# Antibody side chains against a charged helical surface

A protein surface that mixes charged and aliphatic side chains poses a chemical problem: a binder must cover the greasy parts without stripping water from charges it cannot pair. The target here, an HTH dtxR-type domain-containing protein from unclassified Euryarchaeota, offers such a surface, formed mostly by helices. The binder is an antibody Fv. All structures and binding effects below are computed predictions, not measurements.

Target: MAQALELTENVEMYLKYIYLLSQKNDGPAKTGEISHHLRVAPSSVTEMLDRLQDDGLAKHQKYQGASLTRKGRDIAVKILRRHCTMEYFLAQALGVPEGKYHDEACEMEHVLSEDTAVRLRKFIKQPDTCPDCYDLEKLHCAHLVGKR

Starting design: VH: EVKLHQSGAELVNPGASVKISCKAPGYTYFINFIEWVKQRPGHGLEWIGEIVLNLGIINYNEKFKDKATFTADTSSNTAYMQLSSLTSDDSAVYYCAKNKLQYWGQGTTVTVSS VL: DIELTQSPSSMYASLGERVTITCKASQDVEDFLNWFQQKPGKSPKTLIYHADNLVDGVPSRFSGSGSGQDYSLIISSLEFEDMGIYYCLQDGASPSTFGGGTKLELK

Predicted structure:
């Protein structure tokens, strides 16, 4: 149970960052970029990208990096939407300051069921632009105004 | 040879619901998709949506979001699709398929009578 | 939704003939295009995935080509068992969509 949950969280984190980096690059996510953001060795990134390709979630192109398949993108969008939902809740409803709510949202997004996420999104009136509004440099949705 | 096994043909009344099962062999992939497809004479093939069993993620074709409901029983490796509020337009053969539509079930014929 | 236009909608061909079926997408599908064969009363069978990758066990006379919006399925030398309906499918954008089919009949 605990081991399977950690493996699922790893997959979700890879899909999330491949998606974000692909948008930023208007092209494939580079192995080094993924390694940097996830703080894992490049060899671990290569192993995971090969597994994601075998599962039909990503395409790993030699010397060009990785991109998501339609299936991988659909998963990444849902995870990012959960992330944005948690950031909005922490920041807007609870007043958690900028600098803290991103990390806490990252921890919570992986355990949030889709049914609960939908209910929470309605409760906080999350913007329809998520996750398209997510800013990788700021590590939150662009529309979210941080509190100091 | 990988084969998906679907439940048998259904003859149902308008307005009723039907639940189709799709039993997959043991998982061979890290992440498993079960996809559902509708085939009706004169309308070709339509993708209904998919369930990602390992992650509990469901994606519906918007056209079918109010018609189809996906569930799964991981202990039996069985996916389900429920079709609600049946009309004659729902009479079709329904397929499940696994992993990028590479492995197909035998199909389940649903006939909505008057 | 991405529309896939298959051409021709039906055709007759002789044994040993080279057959080409085309599939045009309304948008770039980034090579996420699959080809299926369906025989009467049977479920579809995948032939080609990701534009040009032959599924294991599919005869080598089948091949796929194309990129962007324009894709083709080629049967280098038609055999009797190749009769049926052929479909393309794009999986580059949600929802996945199928072409209208091409019925291949023996001349």
């Amino acid at each position: 149970m605990a081991q399977a949950l950690e493996l699922t969280e790893n997959v979700e984190m890879y899909l999330k960052y491949i998606y974000l980096l692909s948008q930023k690059n208007d092209g494939p996510a580079k192995t080094g970029e993924i390694s940097h953001h996830l703080r894992v060795a490049p060899s671990s990134v290569t192993e995971m990208l090969d597994r994601l390709q075998d599962d039909g979630l990503a395409k790993h192109q030699k010397y060009q990096g990785a991109s998501l398949t339609r299936k991988g993108r659909d998963i990444a969008v849902k995870i990012l939407r959960r992330h944005c939902t948690m950031e909005y809740f922490l920041a807007q409803a609870l007043g958690v300051p900028e600098g803290k709510y991103h990390d806490e949202a990252c921890e919570m997004e992986h355990v949030l069921s889709e049914d609960t996420a939908v209910r929470l999104r309605k409760f906080i009136k999350q913007p329809d632009t998520c996750p398209d509004c997510y800013d990788l440099e700021k590590l939150h949705c662009a529309h979210l105004v941080g509190k100091r | 040879e990988v084969k998906l096994h679907q439940s048998g043909a259904e003859l149902v009344n308008p307005g009723a619901s039907v639940k189709i099962s799709c039993k997959a062999p043991g998982y061979t992939y890290f992440i498993n998709f079960i996809e559902w497809v509708k085939q009706r004479p004169g309308h070709g093939l339509e993708w209904i949506g998919e369930i990602v069993l390992n992650l509990g993620i469901i994606n519906y074709n918007e056209k079918f979001k109010d018609k189809a409901t996906f569930t799964a029983d991981t202990s039996s490796n069985t996916a389900y699709m429920q079709l609600s509020s049946l009309t004659s337009d729902d009479s079709a053969v329904y397929y499940c398929a696994k992993n990028k539509l590479q492995y197909w079930g035998q199909g389940t014929t649903v006939t909505v009578s008057s | 939704d991405i529309e896939l236009t298959q051409s021709p909608s039906s055709m007759y061909a002789s044994l040993g003939e080279r057959v080409t079926i085309t599939c045009k997408a309304s948008q770039d599908v980034e090579d996420f295009l699959n080809w299926f064969q369906q025989k009467p009363g049977k479920s579809p069978k995948t032939l080609i995935y990701h534009a040009d990758n032959l599924v294991d066990g599919v005869p080598s006379r089948f091949s796929g080509s194309g990129s962007g919006q324009d894709y083709s399925l080629i049967i280098s030398s038609l055999e009797f068992e190749d009769m049926g309906i052929y479909y393309c499918l794009q999986d580059g954008a949600s929802p996945s969509t199928f072409g209208g089919g091409t019925k291949l009949e023996l001349k």

Numbering runs sequentially along each chain. Binder residues are marked VH or VL, and unmarked residues belong to the target. The starting design, which the model cannot dock reliably, is the initial running best.

## VH CDR-H1 and CDR-H2, and the VL loops

VH Asn59Trp/VL Phe32Leu may make the binder less potent than the running best, by prediction. A large indole replaces an amide in CDR-H2, and CDR-L1 loses an aromatic ring. Neither design has a dependable pose, so contacts cannot explain the decline, and the edits are dropped.

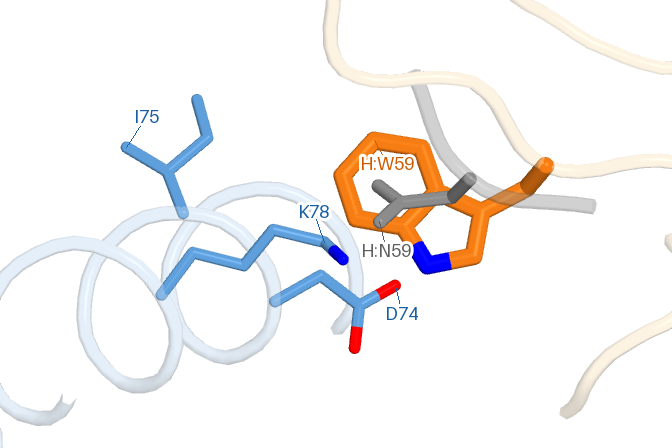
VH Asn59Trp with target Asp74, Ile75 and Lys78; close-ups show the old side chain in gray, the new in orange and target residues in blue. These views use one predicted model apiece and draw its polar contacts as dashes; a bond that most other predictions lack is treated as absent in the text.

VH Phe30Thr/VL Asp91Glu seems to diminish predicted affinity. CDR-H1 trades a ring for a small hydroxyl-bearing side chain, while an acid in CDR-L3 grows by one methylene. Docking remains uncertain, so the cause is unknown, and the starting design stays.

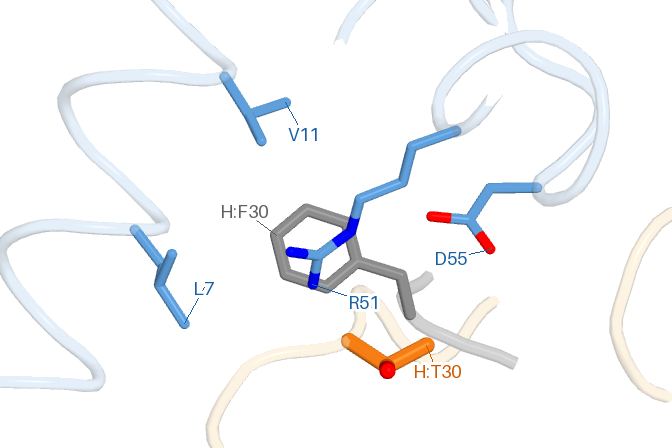
VH Phe30Thr with target Leu7, Val11, Arg51 and Asp55.

The short version for VL Phe32Glu: better binding is expected. A defined pose emerges, in which the CDR-L1 glutamate forms a salt bridge with Lys59, rests against Thr69 and Arg70, and hydrogen-bonds to the Arg70 backbone. A carboxylate plausibly suits this basic patch better than a phenyl ring, which can form neither polar bond. This mutant becomes the running best.

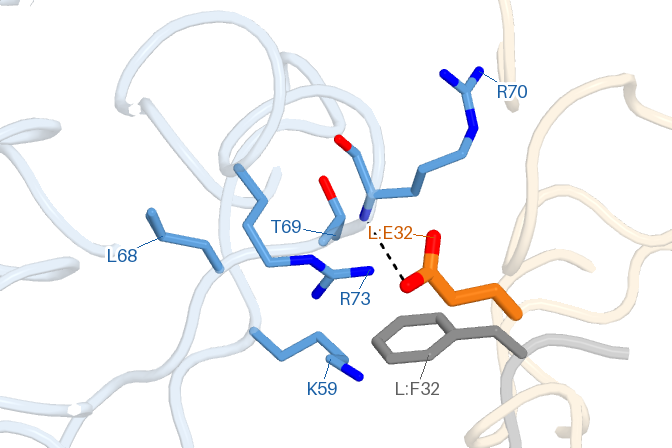
VL Phe32Glu with target Lys59, Thr69, Arg70 and Arg73.

## CDR-L3 and CDR-H3

The binder is next changed by VL Ser96Trp. What follows for predicted binding is severe impairment. The CDR-L3 serine only grazes Arg70, yet with tryptophan the model can no longer place the antibody. A residue with little contact may still sit where there is no room to grow. The serine stays.

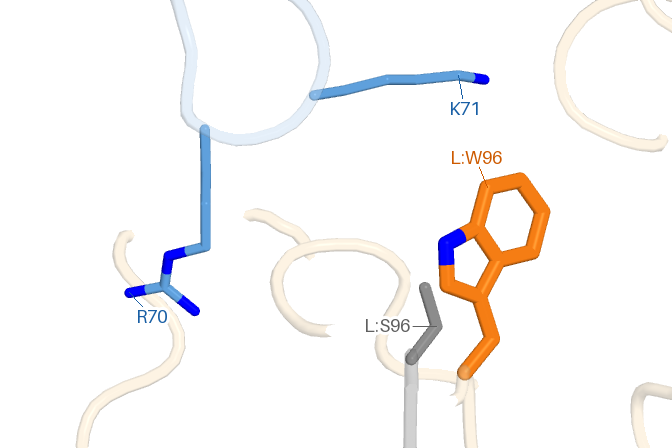
VL Ser96Trp with target Arg70 and Lys71.

VH Asn99Val/VL Asp91Tyr is predicted to leave the binder far less potent than the running best. VL Asp91 forms salt bridges with Arg70 and Lys71 and a backbone hydrogen bond to Arg70, whereas VH Asn99 merely brushes Lys71. The mutant has no settled pose and is discarded. Losing the carboxylate is a likely cause, though the valine may contribute.

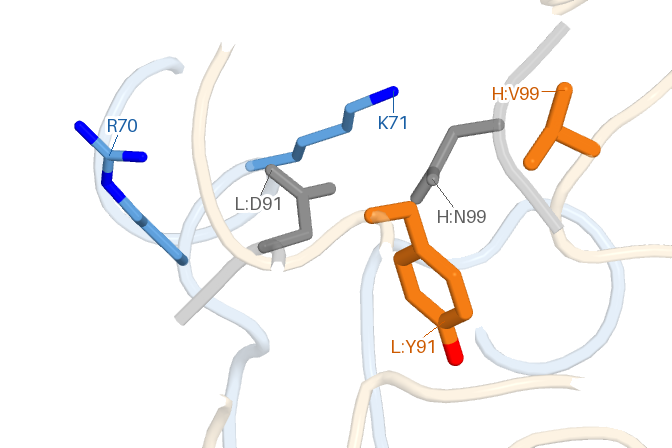
VL Asp91Tyr and VH Asn99Val with target Arg70 and Lys71.

VH Leu55Met/Lys100Gly seems to enhance modeled affinity. In CDR-H2, methionine keeps the leucine's contacts with Glu12 and Ile75 but not Thr8. In CDR-H3, the lysine lies against Asp54 and Gly56 and hydrogen-bonds to the Asp54 backbone, while the glycine just reaches Lys71. Elsewhere, VH Phe30 gains Leu7 and VL Glu32 loses its packing against Arg70.

The contacts do not explain the gain, although removing a positive charge near Lys71 might help. Both edits are carried forward.

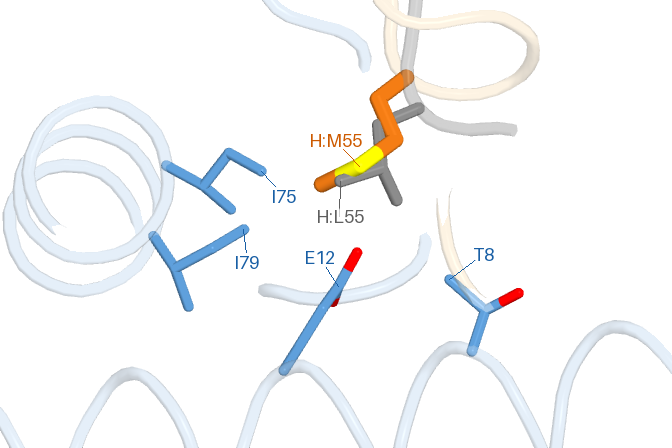
VH Leu55Met with target Thr8, Glu12, Ile75 and Ile79.

## CDR-H1, CDR-L3 and neighboring loops

For VH Phe30Thr/VL Ser94Leu, the short version is that predicted binding improves. The phenylalanine lies against Leu7, Val11, Met48 and Arg51, with a backbone hydrogen bond to Asp55. Threonine gives up that spread to nestle against Asp55 and hydrogen-bond to it, while VH Tyr29 loses its Asp55 contact. The leucine covers Arg70, which serine hardly reaches, and VL Glu32 regains its packing there.

Arginine's hydrocarbon stem can make a good partner for leucine, but either edit could supply the gain. VH Phe30Thr has also appeared in a losing pair, so its context matters. Both edits join the running best.

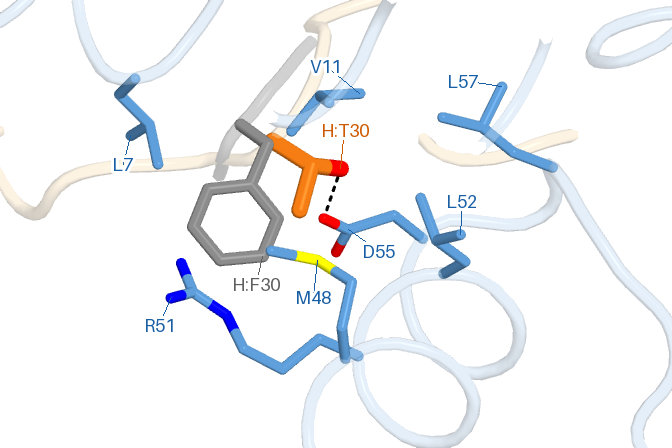
VH Phe30Thr with target Leu7, Val11, Met48, Arg51 and Asp55.

With VH Thr28Val/VL Ser96Trp, the predicted consequence for binding is heavy impairment. The original residues make only glancing contacts, with Leu7 and Arg70 respectively, and the mutant cannot be docked reliably. The tryptophan is damaging on its own, so this says little about the valine. Neither is kept.

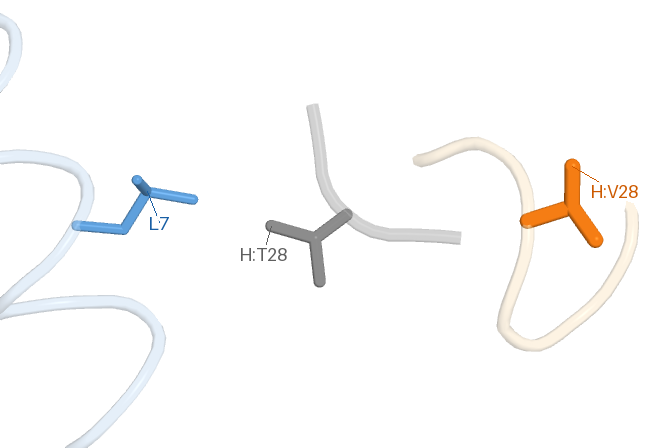
VH Thr28Val with target Leu7, the mutant laid onto the earlier design's pose.

VH Gly100Ala/VL Ser96Phe may render the binder much less potent than the running best, according to the model. Both edits enlarge small residues at the fringe of Lys71 and Arg70, and the pose becomes uncertain. Another aromatic failing at VL position 96 supports the idea of crowding, though the alanine's effect is not isolated. The pair is dropped.

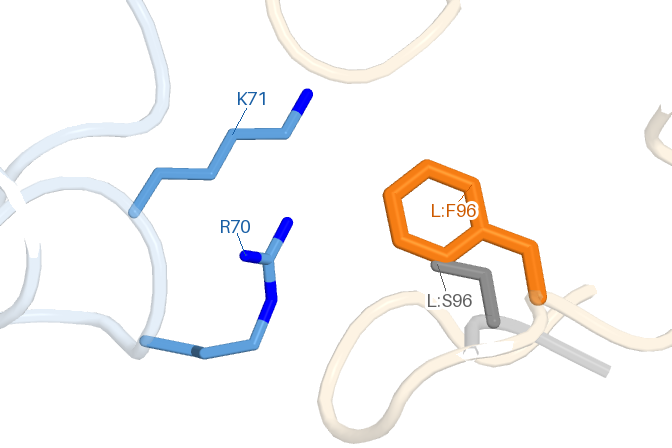
VL Ser96Phe with target Arg70 and Lys71.

## Around Arg70 and Lys71

VH Glu50Gln/VL Gly92Pro appears to cut predicted affinity sharply. VH Glu50, in CDR-H2, forms salt bridges with Arg70 and Lys71, despite lying near the like-charged Asp74. VL Gly92 skims Arg70 and Arg73. Glutamine removes the charge and proline restricts the CDR-L3 backbone, so either could explain why no clear pose survives. The running best stands.

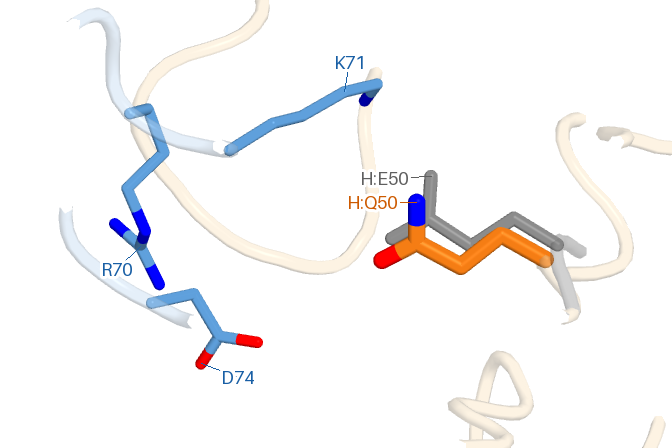
VH Glu50Gln with target Arg70, Lys71 and Asp74.

In short, VH Phe33Trp/VL Glu32Tyr is expected to bind far worse. VH Phe33 sits against Leu57, Lys71 and Ile75, where an indole may be too large. Tyrosine restores a ring in place of the acid that meets Thr69 and Arg70. With the pose lost, the two effects cannot be separated, and both edits are discarded.

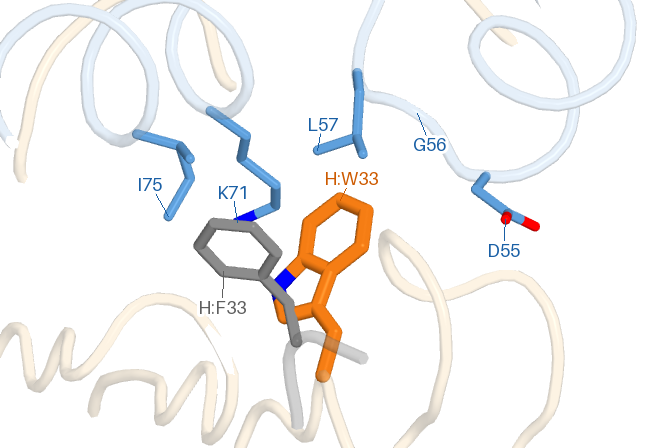
VH Phe33Trp with target Leu57, Lys71 and Ile75, the mutant laid onto the earlier design's pose.

## The rim of the interface

The binder is changed by VH Thr30Asn/VL His50Ser, with no net effect on predicted binding. Asparagine loses the threonine's bond to Asp55 and only brushes Thr8, and the CDR-L2 serine gives up the histidine's contact with Gly56. Meanwhile VH Tyr29 meets Thr8 and hydrogen-bonds to Asp55, and VH Ile57 reaches Asp74. These neighbors may compensate for the losses. The running best is unchanged.

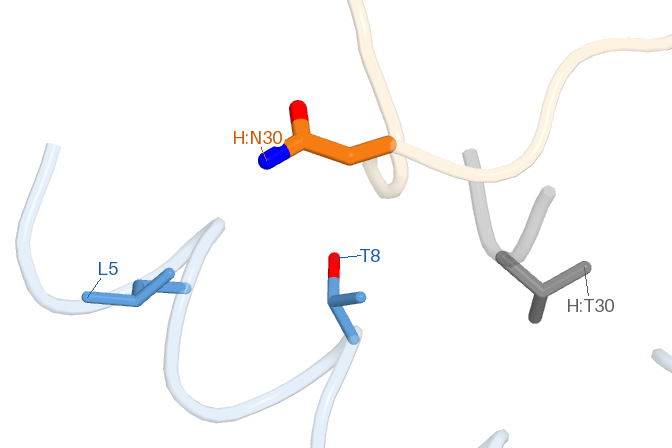
VH Thr30Asn with target Leu5 and Thr8, the old binder laid onto the new pose.

VH Tyr29Leu should leave the binder about as potent as the running best, by prediction. Leucine settles against Leu7, where tyrosine only grazes Leu7 and Arg51. VH Ile57 gains Ile75, VL Asp91 bonds through its backbone to Arg70, and VL Glu32 trades packing against Arg70 for the Lys59 salt bridge. Added contacts need not bring a net gain, and the tyrosine stays.

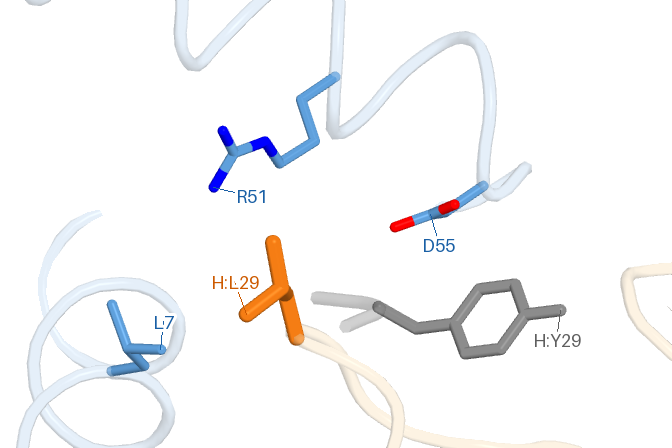
VH Tyr29Leu with target Leu7, Arg51 and Asp55.

VH Asn59Gln seems to leave modeled affinity intact. The asparagine is marginally in touch with Arg70 and Asp74, and the longer amide finds no consistent partner. This position probably contributes little with either amide, and the edit is not adopted.

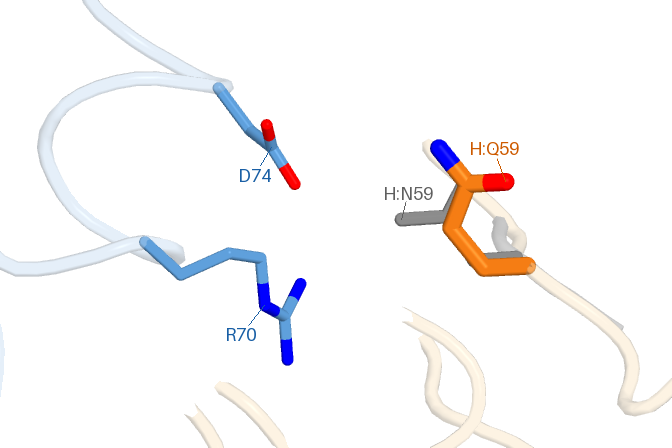
VH Asn59Gln with target Arg70 and Asp74.

## Facing Asp55, Lys71 and Ile75

The short version for VH Thr30Phe/VL Asp91Arg: much worse binding is predicted. The edits remove the threonine's hydrogen bond to Asp55 and put a positive charge where aspartate pairs with Arg70 and Lys71. No reliable pose remains. Earlier designs dock with VH Phe30, so charge repulsion is the likelier cause. Neither edit is kept.

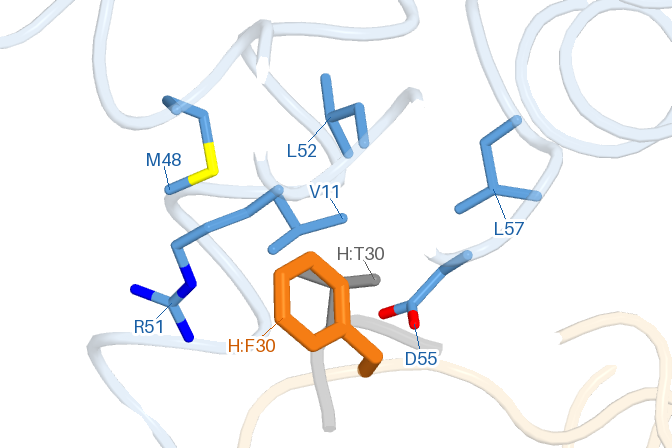
VH Thr30Phe with target Val11, Met48, Arg51 and Asp55.

The binder is changed by VH Phe33Val/Gln102Arg, and what follows is a predicted enhancement of binding. Valine keeps the Lys71 contact but loses Leu57 and Ile75, and VH Glu35 now lies against Lys71. In CDR-H3, arginine rests on Asp54 and hydrogen-bonds to its backbone, where glutamine only skirts Asp54 and Gly56.

The smaller valine may let the lysine approach VH Glu35, and arginine may suit the acidic patch, but neither edit is tested alone. This mutant becomes the running best.

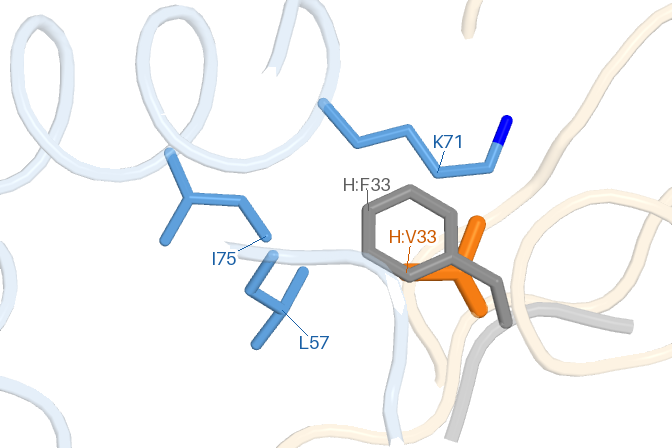
VH Phe33Val with target Leu57, Lys71 and Ile75.

VH Met55Leu is predicted to leave the binder about as potent as the running best. Methionine touches Ile75 and Ile79, and leucine keeps only Ile79. Either hydrophobic side chain appears adequate, which hints that the earlier paired gain owes more to VH Lys100Gly, although the background has since changed. The methionine stays.

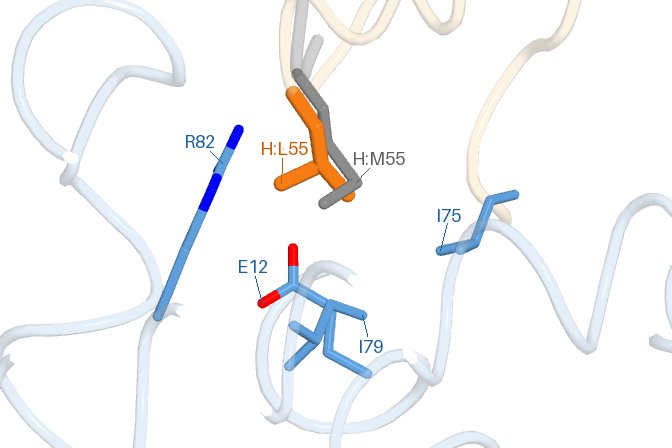
VH Met55Leu with target Glu12, Ile75, Ile79 and Arg82.

## What the target asks of a binder

The overall best design carries VH Phe30Thr/Phe33Val/Leu55Met/Lys100Gly/Gln102Arg and VL Phe32Glu/Ser94Leu. It is predicted to bind far better than the start, although the model is only moderately sure of its interface.

Final design: VH: EVKLHQSGAELVNPGASVKISCKAPGYTYTINVIEWVKQRPGHGLEWIGEIVLNMGIINYNEKFKDKATFTADTSSNTAYMQLSSLTSDDSAVYYCAKNGLRYWGQGTTVTVSS VL: DIELTQSPSSMYASLGERVTITCKASQDVEDELNWFQQKPGKSPKTLIYHADNLVDGVPSRFSGSGSGQDYSLIISSLEFEDMGIYYCLQDGALPSTFGGGTKLELK

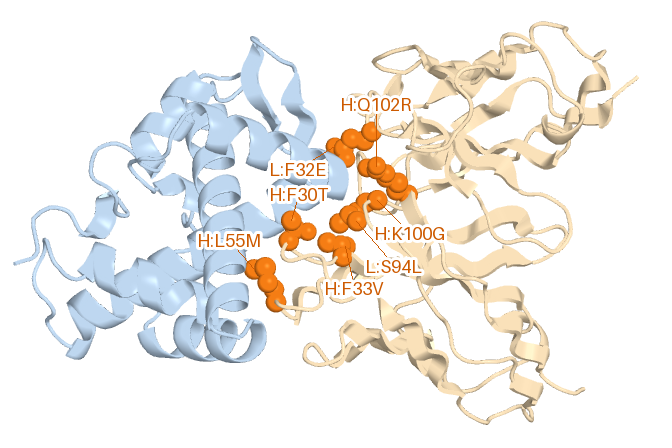
The whole final complex, with the target in pale blue, the binder in pale orange and side chains that differ from the start as orange spheres.

Above all, the predictions favor acids around Arg70 and Lys71. VH Glu50 and VL Asp91 pair with both, and VH Glu35 pairs with Lys71. VL Glu32, the one edit that helps when made alone, hydrogen-bonds to the Arg70 backbone, while its Lys59 salt bridge comes and goes. Aliphatic VL Leu94 and VH Val33 lie against the two basic side chains.

At Asp54 and Asp55, the predictions favor hydrogen-bond donors, supplied by VH Thr30, VH Asn99 and VH Arg102. The greasy patch of Val11, Ile75 and Ile79 takes medium-sized hydrophobic residues at VH positions 31, 52 and 55. VH positions 29 and 59 tolerate modest swaps.

The models argue against aromatic bulk at VL position 96 and a return to an aromatic ring at VL position 32. On the less certain evidence of paired edits, they also favor keeping VH positions 33 and 100 small, and avoiding any edit that neutralizes or reverses the acids facing Arg70 and Lys71.